# Mutational analysis of an antibody Fv against a Treponema PIN domain nuclease

A tyrosine on a loop of the PIN domain nuclease from Treponema sp. sits at the centre of the site, surrounded by the antibody's heavy chain (HC) and light chain (LC). All structures and effects described here come from computed models of the complex, not from measurement.

Target sequence: MIFVLDASAAFEVAFNRPRADKYRTLLMEADKIIAPHFYINEVSNVLSKYVRGGYINEQNAQLTLALMLQYVDEYEDSGENAVESLHEAIHLNHPAYDMYYFTLARRNAATLLTEDTALAQLAKEQGVFLA

Starting Fv: VH: EVQLQQSGPELVQPGASVKISCKTSGYVLNIGTMHWVKQSHGKSLEWIGGISPQNGETSYKQSFKDKATLTVDKSSSTAYMELNSLTSEDSAVYYCATAFYDYWGQGTLVTVSA VL: DILLTQSPAILSVSPGERVSFSCRASQSIDDPLHWFQQRINGSPRLLIEYATKSLSGIPSRFSGSGSGTDFTLTINSVESEDIADYYCQQSWQLPTTFGSGTKLEIK

This is the structural model for those sequences.
Amino acid sequence: MIFVLDASAAFEVAFNRPRADKYRTLLMEADKIIAPHFYINEVSNVLSKYVRGGYINEQNAQLTLALMLQYVDEYEDSGENAVESLHEAIHLNHPAYDMYYFTLARRNAATLLTEDTALAQLAKEQGVFLA
Amino acid sequence: EVQLQQSGPELVQPGASVKISCKTSGYVLNIGTMHWVKQSHGKSLEWIGGISPQNGETSYKQSFKDKATLTVDKSSSTAYMELNSLTSEDSAVYYCATAFYDYWGQGTLVTVSA
Amino acid sequence: DILLTQSPAILSVSPGERVSFSCRASQSIDDPLHWFQQRINGSPRLLIEYATKSLSGIPSRFSGSGSGTDFTLTINSVESEDIADYYCQQSWQLPTTFGSGTKLEIK
């Protein structure tokens, strides 16, 4: 089974948050885990906020970044689904950066792993598989 | 299941010190900061500081820098906070919490009386 | 330090009513504003993180909204088990700070 990993689900695993076991099991059983390159930008941005907020120190943020980048087997170039993602963002009235995850999942018949409730609801409404 | 078990209540005299423990189970003390929080009777929560278990790095609210000392023993999965030079203003419930405040200890009541 | 002002200090409502808790930050923050419930003799319980994201196991009647300086926790139909103090917390920067709290009473 192919999974598209959203940063929010990845953070559950990395920090052993309440739903970590769900995602950890899925990631370990997966045939392939993919994400858009934007995943890297999002992970970096969130980790920077975690350091400023005192959740982790800088050394641990760097180690966690390296770990979280290894969760993904293959990163997909955002240029390949940019037009589709923009189209969906306009017509579904949703932030374009989430549409990169959404359209990647649809293109690969993959299951989307996310803790973002708005993205999850949209995926359900549009028939994109959810975990 | 994640649990944070704190040491029992303390009744101490002014000028004394106390060391509160916070033993974790079902949670690996490694990358996330362990936080300590004070709650005086009938008042809000006040962050004291945090410690990174990996390297012992600490951060403190300025008002607690000379009051509290945070340590961690990774082999026993236990975090500690020592409060020194106690006064009646230090009487409070003290909590430990995990990095995202999603798991809390049960609290340790410290009462400073003559 | 970022001051969080909660209002009102006490909310007294009947079961089934909709209630809203206000938290105002002394400076604009993005969204790292979190809400806690604390029942009598209990530890704080994280309800909502990052303004709008409910933790696993939190009843759907709890929701959060807002950004910047003005944040709201809402219970859309209050139940007797919701009797507690409610605190907001910011983690935009250290030191992390908590609001003064709002006590919810049920008539």
């Amino acid at each position: 089974m192919i999974f598209v990993l959203d940063a929010s689900a990845a953070f559950e695993v990395a920090f052993n948050r309440p739903r970590a076991d769900k995602y950890r099991t899925l990631l370990m059983e997966a045939d392939k885990i993919i994400a858009p390159h934007f995943y890297i930008n999002e992970v970096s941005n969130v980790l920077s906020k975690y350091v400023r907020g005192g959740y982790i120190n800088e050394q641990n943020a760097q180690l966690t970044l390296a770990l979280m980048l290894q969760y993904v087997d293959e990163y997909e170039d955002s240029g390949e689904n940019a037009v589709e993602s923009l189209h969906e963002a306009i017509h579904l009235n949703h932030p374009a950066y989430d549409m990169y995850y959404f359209t990647l999942a649809r293109r690969n018949a993959a299951t989307l792993l996310t803790e973002d409730t708005a993205l999850a609801q949209l995926a359900k409404e549009q028939g994109v598989f959810l975990a | 299941e994640v649990q944070l078990q704190q040491s029992g209540p303390e009744l101490v005299q002014p000028g004394a010190s106390v060391k509160i423990s916070c033993k974790t189970s079902g949670y690996v003390l490694n990358i996330g900061t362990m936080h300590w929080v004070k709650q005086s009777h009938g008042k809000s929560l006040e962050w004291i500081g945090g410690i990174s278990p990996q390297n012992g790095e600490t951060s403190y609210k300025q008002s607690f820098k000379d009051k509290a000392t945070l340590t961690v023993d990774k082999s026993s999965s236990t975090a500690y906070m020592e409060l020194n030079s106690l006064t009646s203003e230090d009487s409070a419930v003290y909590y430990c919490a995990t990095a995202f405040y999603d798991y809390w200890g049960q609290g340790t009541l410290v009462t400073v009386s003559a | 330090d970022i001051l969080l002002t909660q209002s009102p200090a006490i909310l007294s409502v009947s079961p089934g009513e909709r209630v809203s808790f206000s938290c105002r930050a002394s400076q604009s923050i993005d969204d790292p504003l979190h809400w806690f419930q604390q029942r009598i003799n209990g530890s704080p319980r994280l309800l909502i993180e990052y303004a709008t994201k409910s933790l696993s196991g939190i009843p759907s009647r709890f929701s959060g909204s807002g950004s910047g300086t003005d944040f709201t926790l809402t219970i859309n139909s209050v139940e007797s088990e919701d009797i507690a103090d409610y605190y907001c917390q910011q983690s935009w920067q250290l030191p992390t700070t908590f609001g003064s709290g709002t006590k919810l009473e049920i008539k």

Binder residues are prefixed HC or LC and numbered sequentially along each chain. Initially, HC T33, CDR-H3 and LC H34, Y50 and S91 enclose the central tyrosine, target Y55. Acidic side chains pair with target R17 and K49, and CDR-H2 hydrogen-bonds to target N57 and N60.

## HC Y101R and LC E49I

The HC Y101R, LC E49I mutant is predicted to bind far worse than the starting design. The new CDR-H3 arginine still lies against target Y55, but isoleucine cannot keep the salt bridge from framework residue LC E49 to target R17. LC D30 also loses target K49. A more positive binder may suit this basic site poorly, although neither mutation is tested alone.

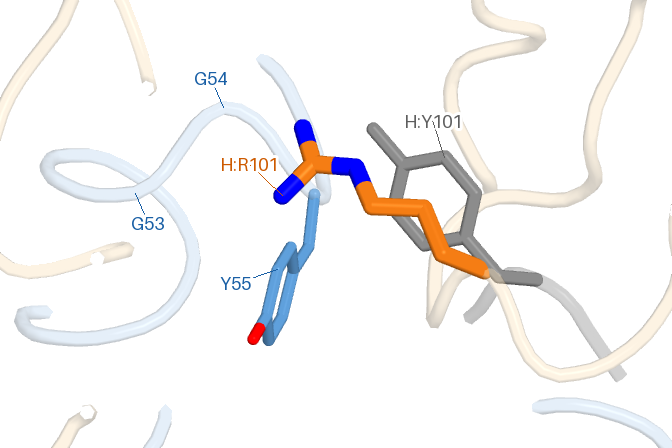
HC Y101R beside target G53, G54 and Y55, with the old side chain gray, the new one orange and target residues blue. Dashes in these pictures mark polar contacts in a single prediction; a bond that most other predictions lack is treated as absent in the text.

## HC T33G, HC F100R and LC S56L

Following HC T33G, HC F100R and LC S56L, the complex shows severely impaired predicted binding. Previously, HC T33 hydrogen-bonds to the backbone of target G54 and Y55, HC F100 nestles among target F15, R17, Y50 and Y55, and LC S56 touches target R19. The mutant cannot be placed reliably, so its contacts are unknown.

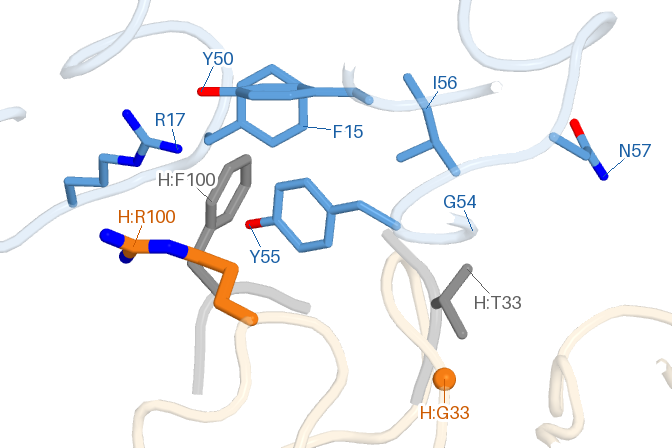
HC F100R and T33G with target F15, R17, Y50 and G54 to N57.

## HC A99E

HC A99E is introduced in CDR-H3, and predicted binding improves, making this the running best. Glutamate rests against target Y55 as alanine does, while HC T33 loses its packing there. These contacts do not explain the gain.

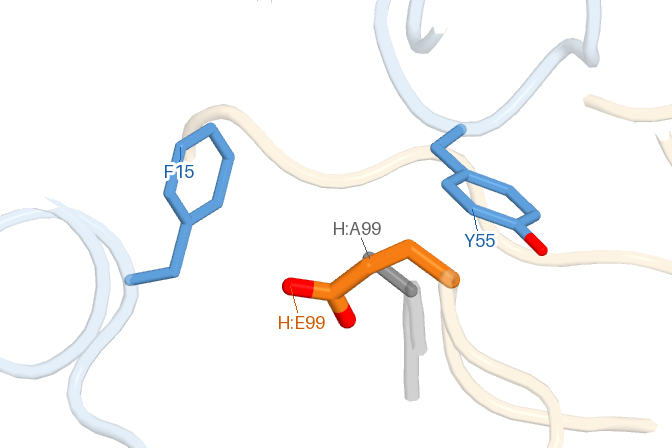
HC A99E with target F15 and Y55.

## HC S52G, HC F100W and LC D30G

The HC S52G, HC F100W, LC D30G mutant is expected to bind far worse than the running best. The glycines remove side chains that hydrogen-bond to target N57 and N60 and pair with target K49. Tryptophan may fit the phenylalanine's niche poorly, but no dependable arrangement of the complex emerges to show this.

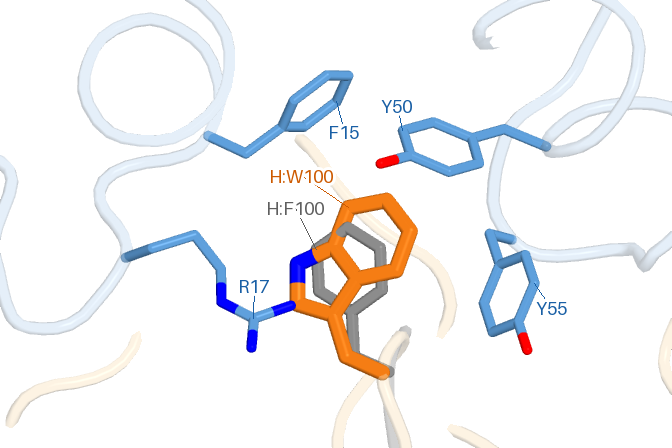
HC F100W with target F15, R17, Y50 and Y55.

## LC P32E and W92R

Following LC P32E and W92R, modelled binding improves, and both are carried forward. In CDR-L1, glutamate reaches target K49 where proline has no stable contact, and the salt bridge to that lysine shifts from LC D30 to LC D31. HC T33 again packs against target Y55. In CDR-L3, arginine brings a like charge near target R52, which tryptophan only grazes. The glutamate is the more plausible contributor, but the two are not separated.

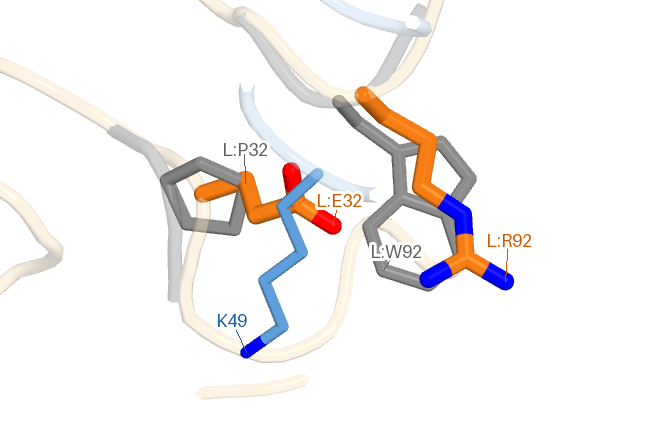
LC P32E and W92R with target K49.

## HC T33G, LC S91K and LC L94A

HC T33G, LC S91K and LC L94A are made together, and predicted binding declines sharply. The original residues all hold the target segment from R52 to Y55, with LC S91 hydrogen-bonding to the tyrosine. The mutant's placement is too uncertain to trace the loss to any one mutation.

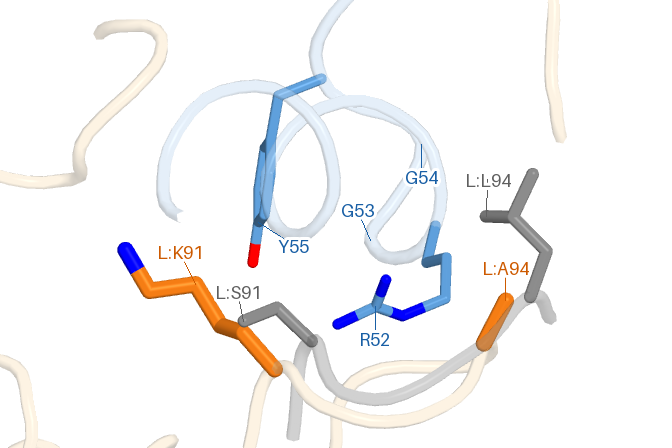
LC S91K and L94A with target R52 to Y55.

## HC Y101W and LC D31A

The HC Y101W, LC D31A mutant is predicted to bind much more weakly than the running best. Tryptophan preserves the contact with target Y55, whereas alanine gives up the salt bridge to target K49. The lost charge pair is a likely cause, though the larger ring may also cost something.

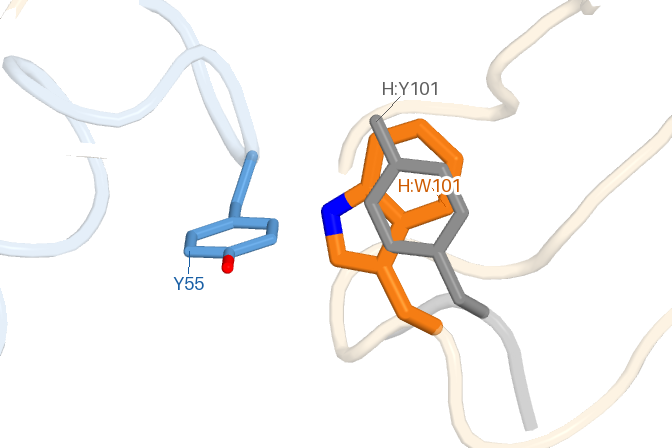
HC Y101W with target Y55.

## LC L94Y

Following LC L94Y, the complex shows impaired computed binding. Leucine in CDR-L3 lies over target G53 and G54 and shares a backbone hydrogen bond with target R52. Tyrosine loses these contacts and only brushes that arginine, suggesting that its ring is too bulky for so close an approach.

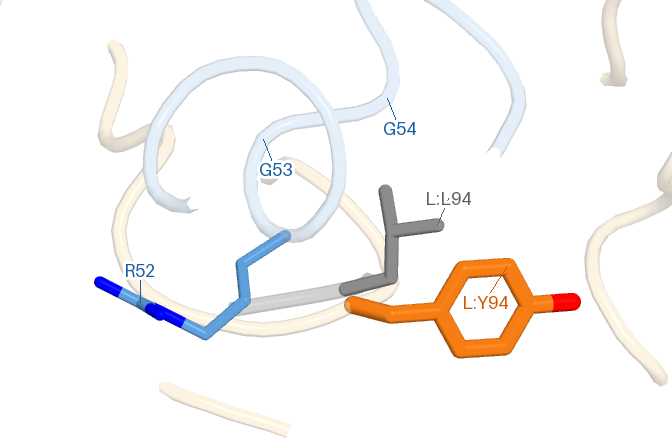
LC L94Y with target R52, G53 and G54.

## HC G32K and H35L

CDR-H1 receives HC G32K and H35L, and the outcome is a large decline in predicted binding. The original residues only skim the target loop around Y55; lysine finds no lasting partner, and leucine stays marginal. However, HC I31 loses target N60, and HC T33 loses its hydrogen bond to target G54. These positions may therefore help to hold their neighbours in place.

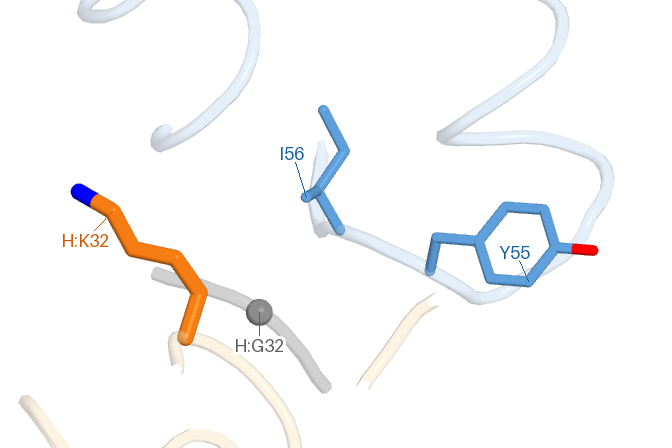
HC G32K with target Y55 and I56.

## HC G32S and LC S91R

The HC G32S, LC S91R mutant is modelled as binding far worse than the running best. The new serine remains peripheral, and arginine retains both the hydrogen bond and the packing with target Y55. Yet HC I31, Q54 and Y101 lose their packing against target F15, N60 and Y55, respectively, perhaps because added bulk displaces the heavy chain loops.

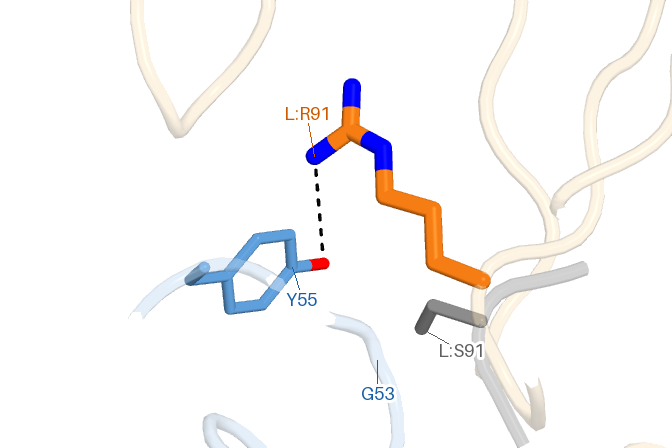
LC S91R with target G53 and Y55.

## LC S91I

Following LC S91I alone, predicted binding is impaired. Isoleucine still touches target Y55 but lacks serine's hydrogen-bonding hydroxyl, and LC D31 and E32 both lose target K49. Taken with the lysine and arginine mutants, this suggests that the position needs a small polar side chain.

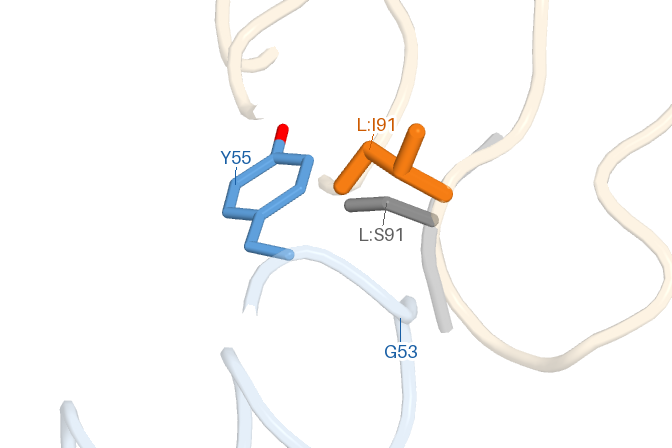
LC S91I with target G53 and Y55.

## HC S52Q, HC P53R and LC D31E

HC S52Q, HC P53R and LC D31E are introduced, and computed binding improves; all three join the running best. Glutamine keeps the hydrogen bond to target N57, while HC Q54 takes over the one to target N60. HC R53, like the proline, has no stable target contact, and LC E31 maintains the salt bridge to target K49.

In CDR-H1, HC Y27 now meets target N16, and HC L29 replaces HC I31 against target F15. The gain may reflect a rearrangement of the loops and cannot be assigned to one mutation.

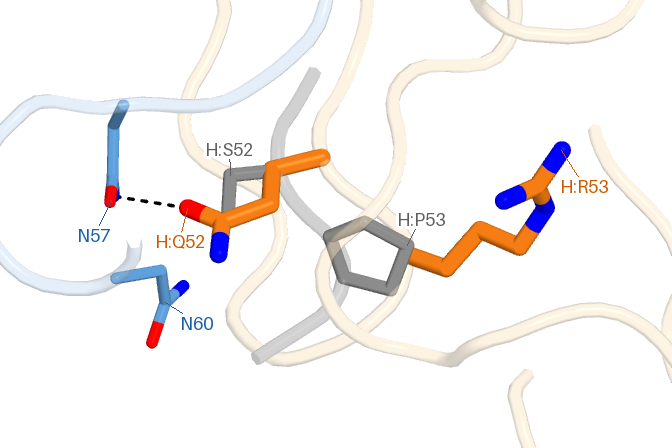
HC S52Q and P53R with target N57 and N60.

## HC Q52S and E99A

The HC Q52S, E99A mutant, which restores two starting residues, is predicted to bind worse than the running best. Serine bonds to target N60 instead of N57, and alanine still touches target Y55. HC I31 regains contacts, but the light chain loses some, including a salt bridge from LC E32 to target R52. The decline agrees with the earlier benefit of HC A99E, leaving the glutamine's share unresolved.

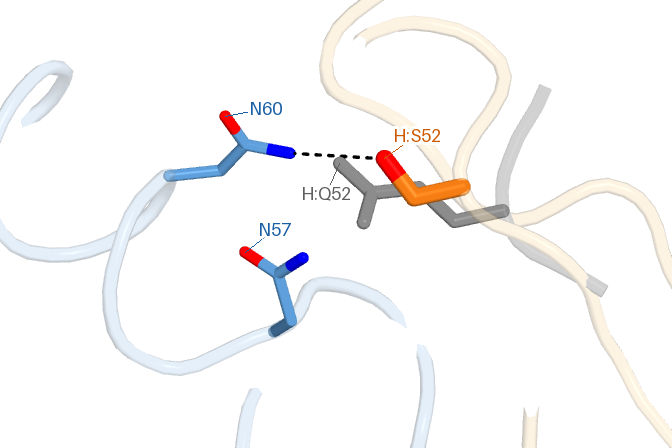
HC Q52S with target N57 and N60.

## HC Y27F

Following HC Y27F, predicted binding is essentially unchanged, and the running best keeps its tyrosine. Either ring in this CDR-H1 position rests against target N16, so the hydroxyl appears dispensable.

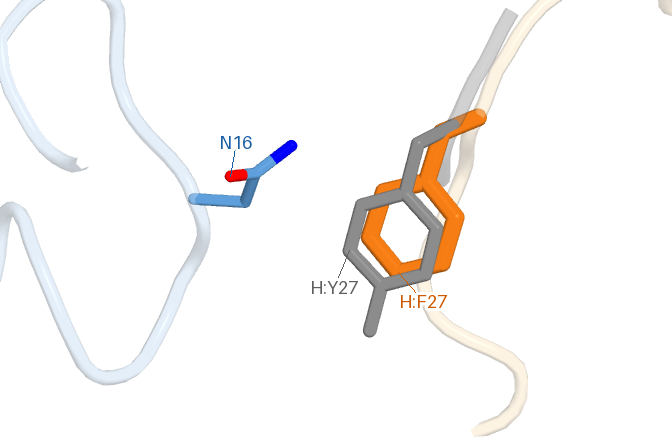
HC Y27F with target N16.

## HC Y27K, HC Y101G and LC E31W

HC Y27K, HC Y101G and LC E31W are combined, and expected binding declines. Lysine scarcely reaches target N16, glycine leaves no side chain against target Y55, and tryptophan forfeits the salt bridge to target K49. A new hydrogen bond from LC S56 to target R19 apparently does not compensate.

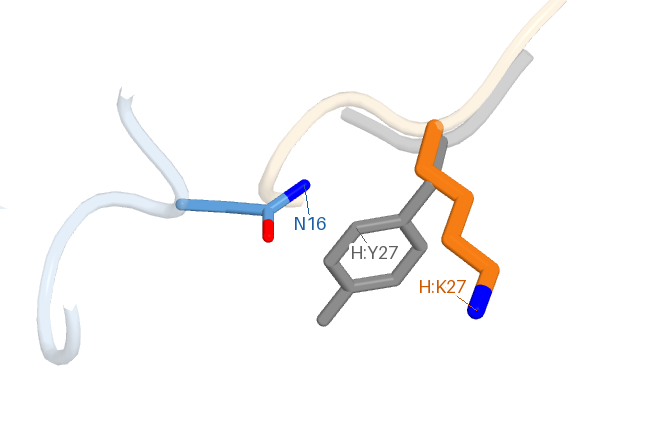
HC Y27K with target N16.

## Final design and requirements of the site

The best design overall carries HC S52Q, P53R and A99E with LC D31E, P32E and W92R. It is predicted to bind far better than the starting Fv, and its interface is modelled with confidence.

Final Fv: VH: EVQLQQSGPELVQPGASVKISCKTSGYVLNIGTMHWVKQSHGKSLEWIGGIQRQNGETSYKQSFKDKATLTVDKSSSTAYMELNSLTSEDSAVYYCATEFYDYWGQGTLVTVSA VL: DILLTQSPAILSVSPGERVSFSCRASQSIDEELHWFQQRINGSPRLLIEYATKSLSGIPSRFSGSGSGTDFTLTINSVESEDIADYYCQQSRQLPTTFGSGTKLEIK

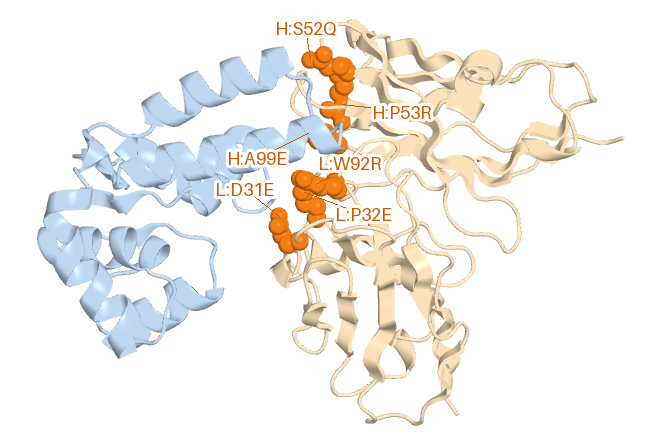
The final complex, with the target pale blue, the binder pale orange and side chains that differ from the start as orange spheres.

The predictions favor a close fit around target Y55 and its loop: threonine at HC 33 to bond with the backbone, phenylalanine and tyrosine at HC 100 and 101, a small serine at LC 91 and leucine at LC 94. Single mutations support the two light chain preferences, whereas the others rest on combined mutants. Glutamate at HC 99 helps on its own, for reasons the contacts leave unclear.

Around this core, they favor acidic side chains facing the target's basic ones: LC 31 and 32 toward target K49 and R52, and LC 49 and HC 102 toward target R17. Polar CDR-H2 residues suit target N57 and N60, and either tyrosine or phenylalanine serves at HC 27. The predictions argue against bulk at LC 91 and 94 and, less directly, against replacing HC G32, T33 or F100 or removing the acidic partners of target R17 and K49.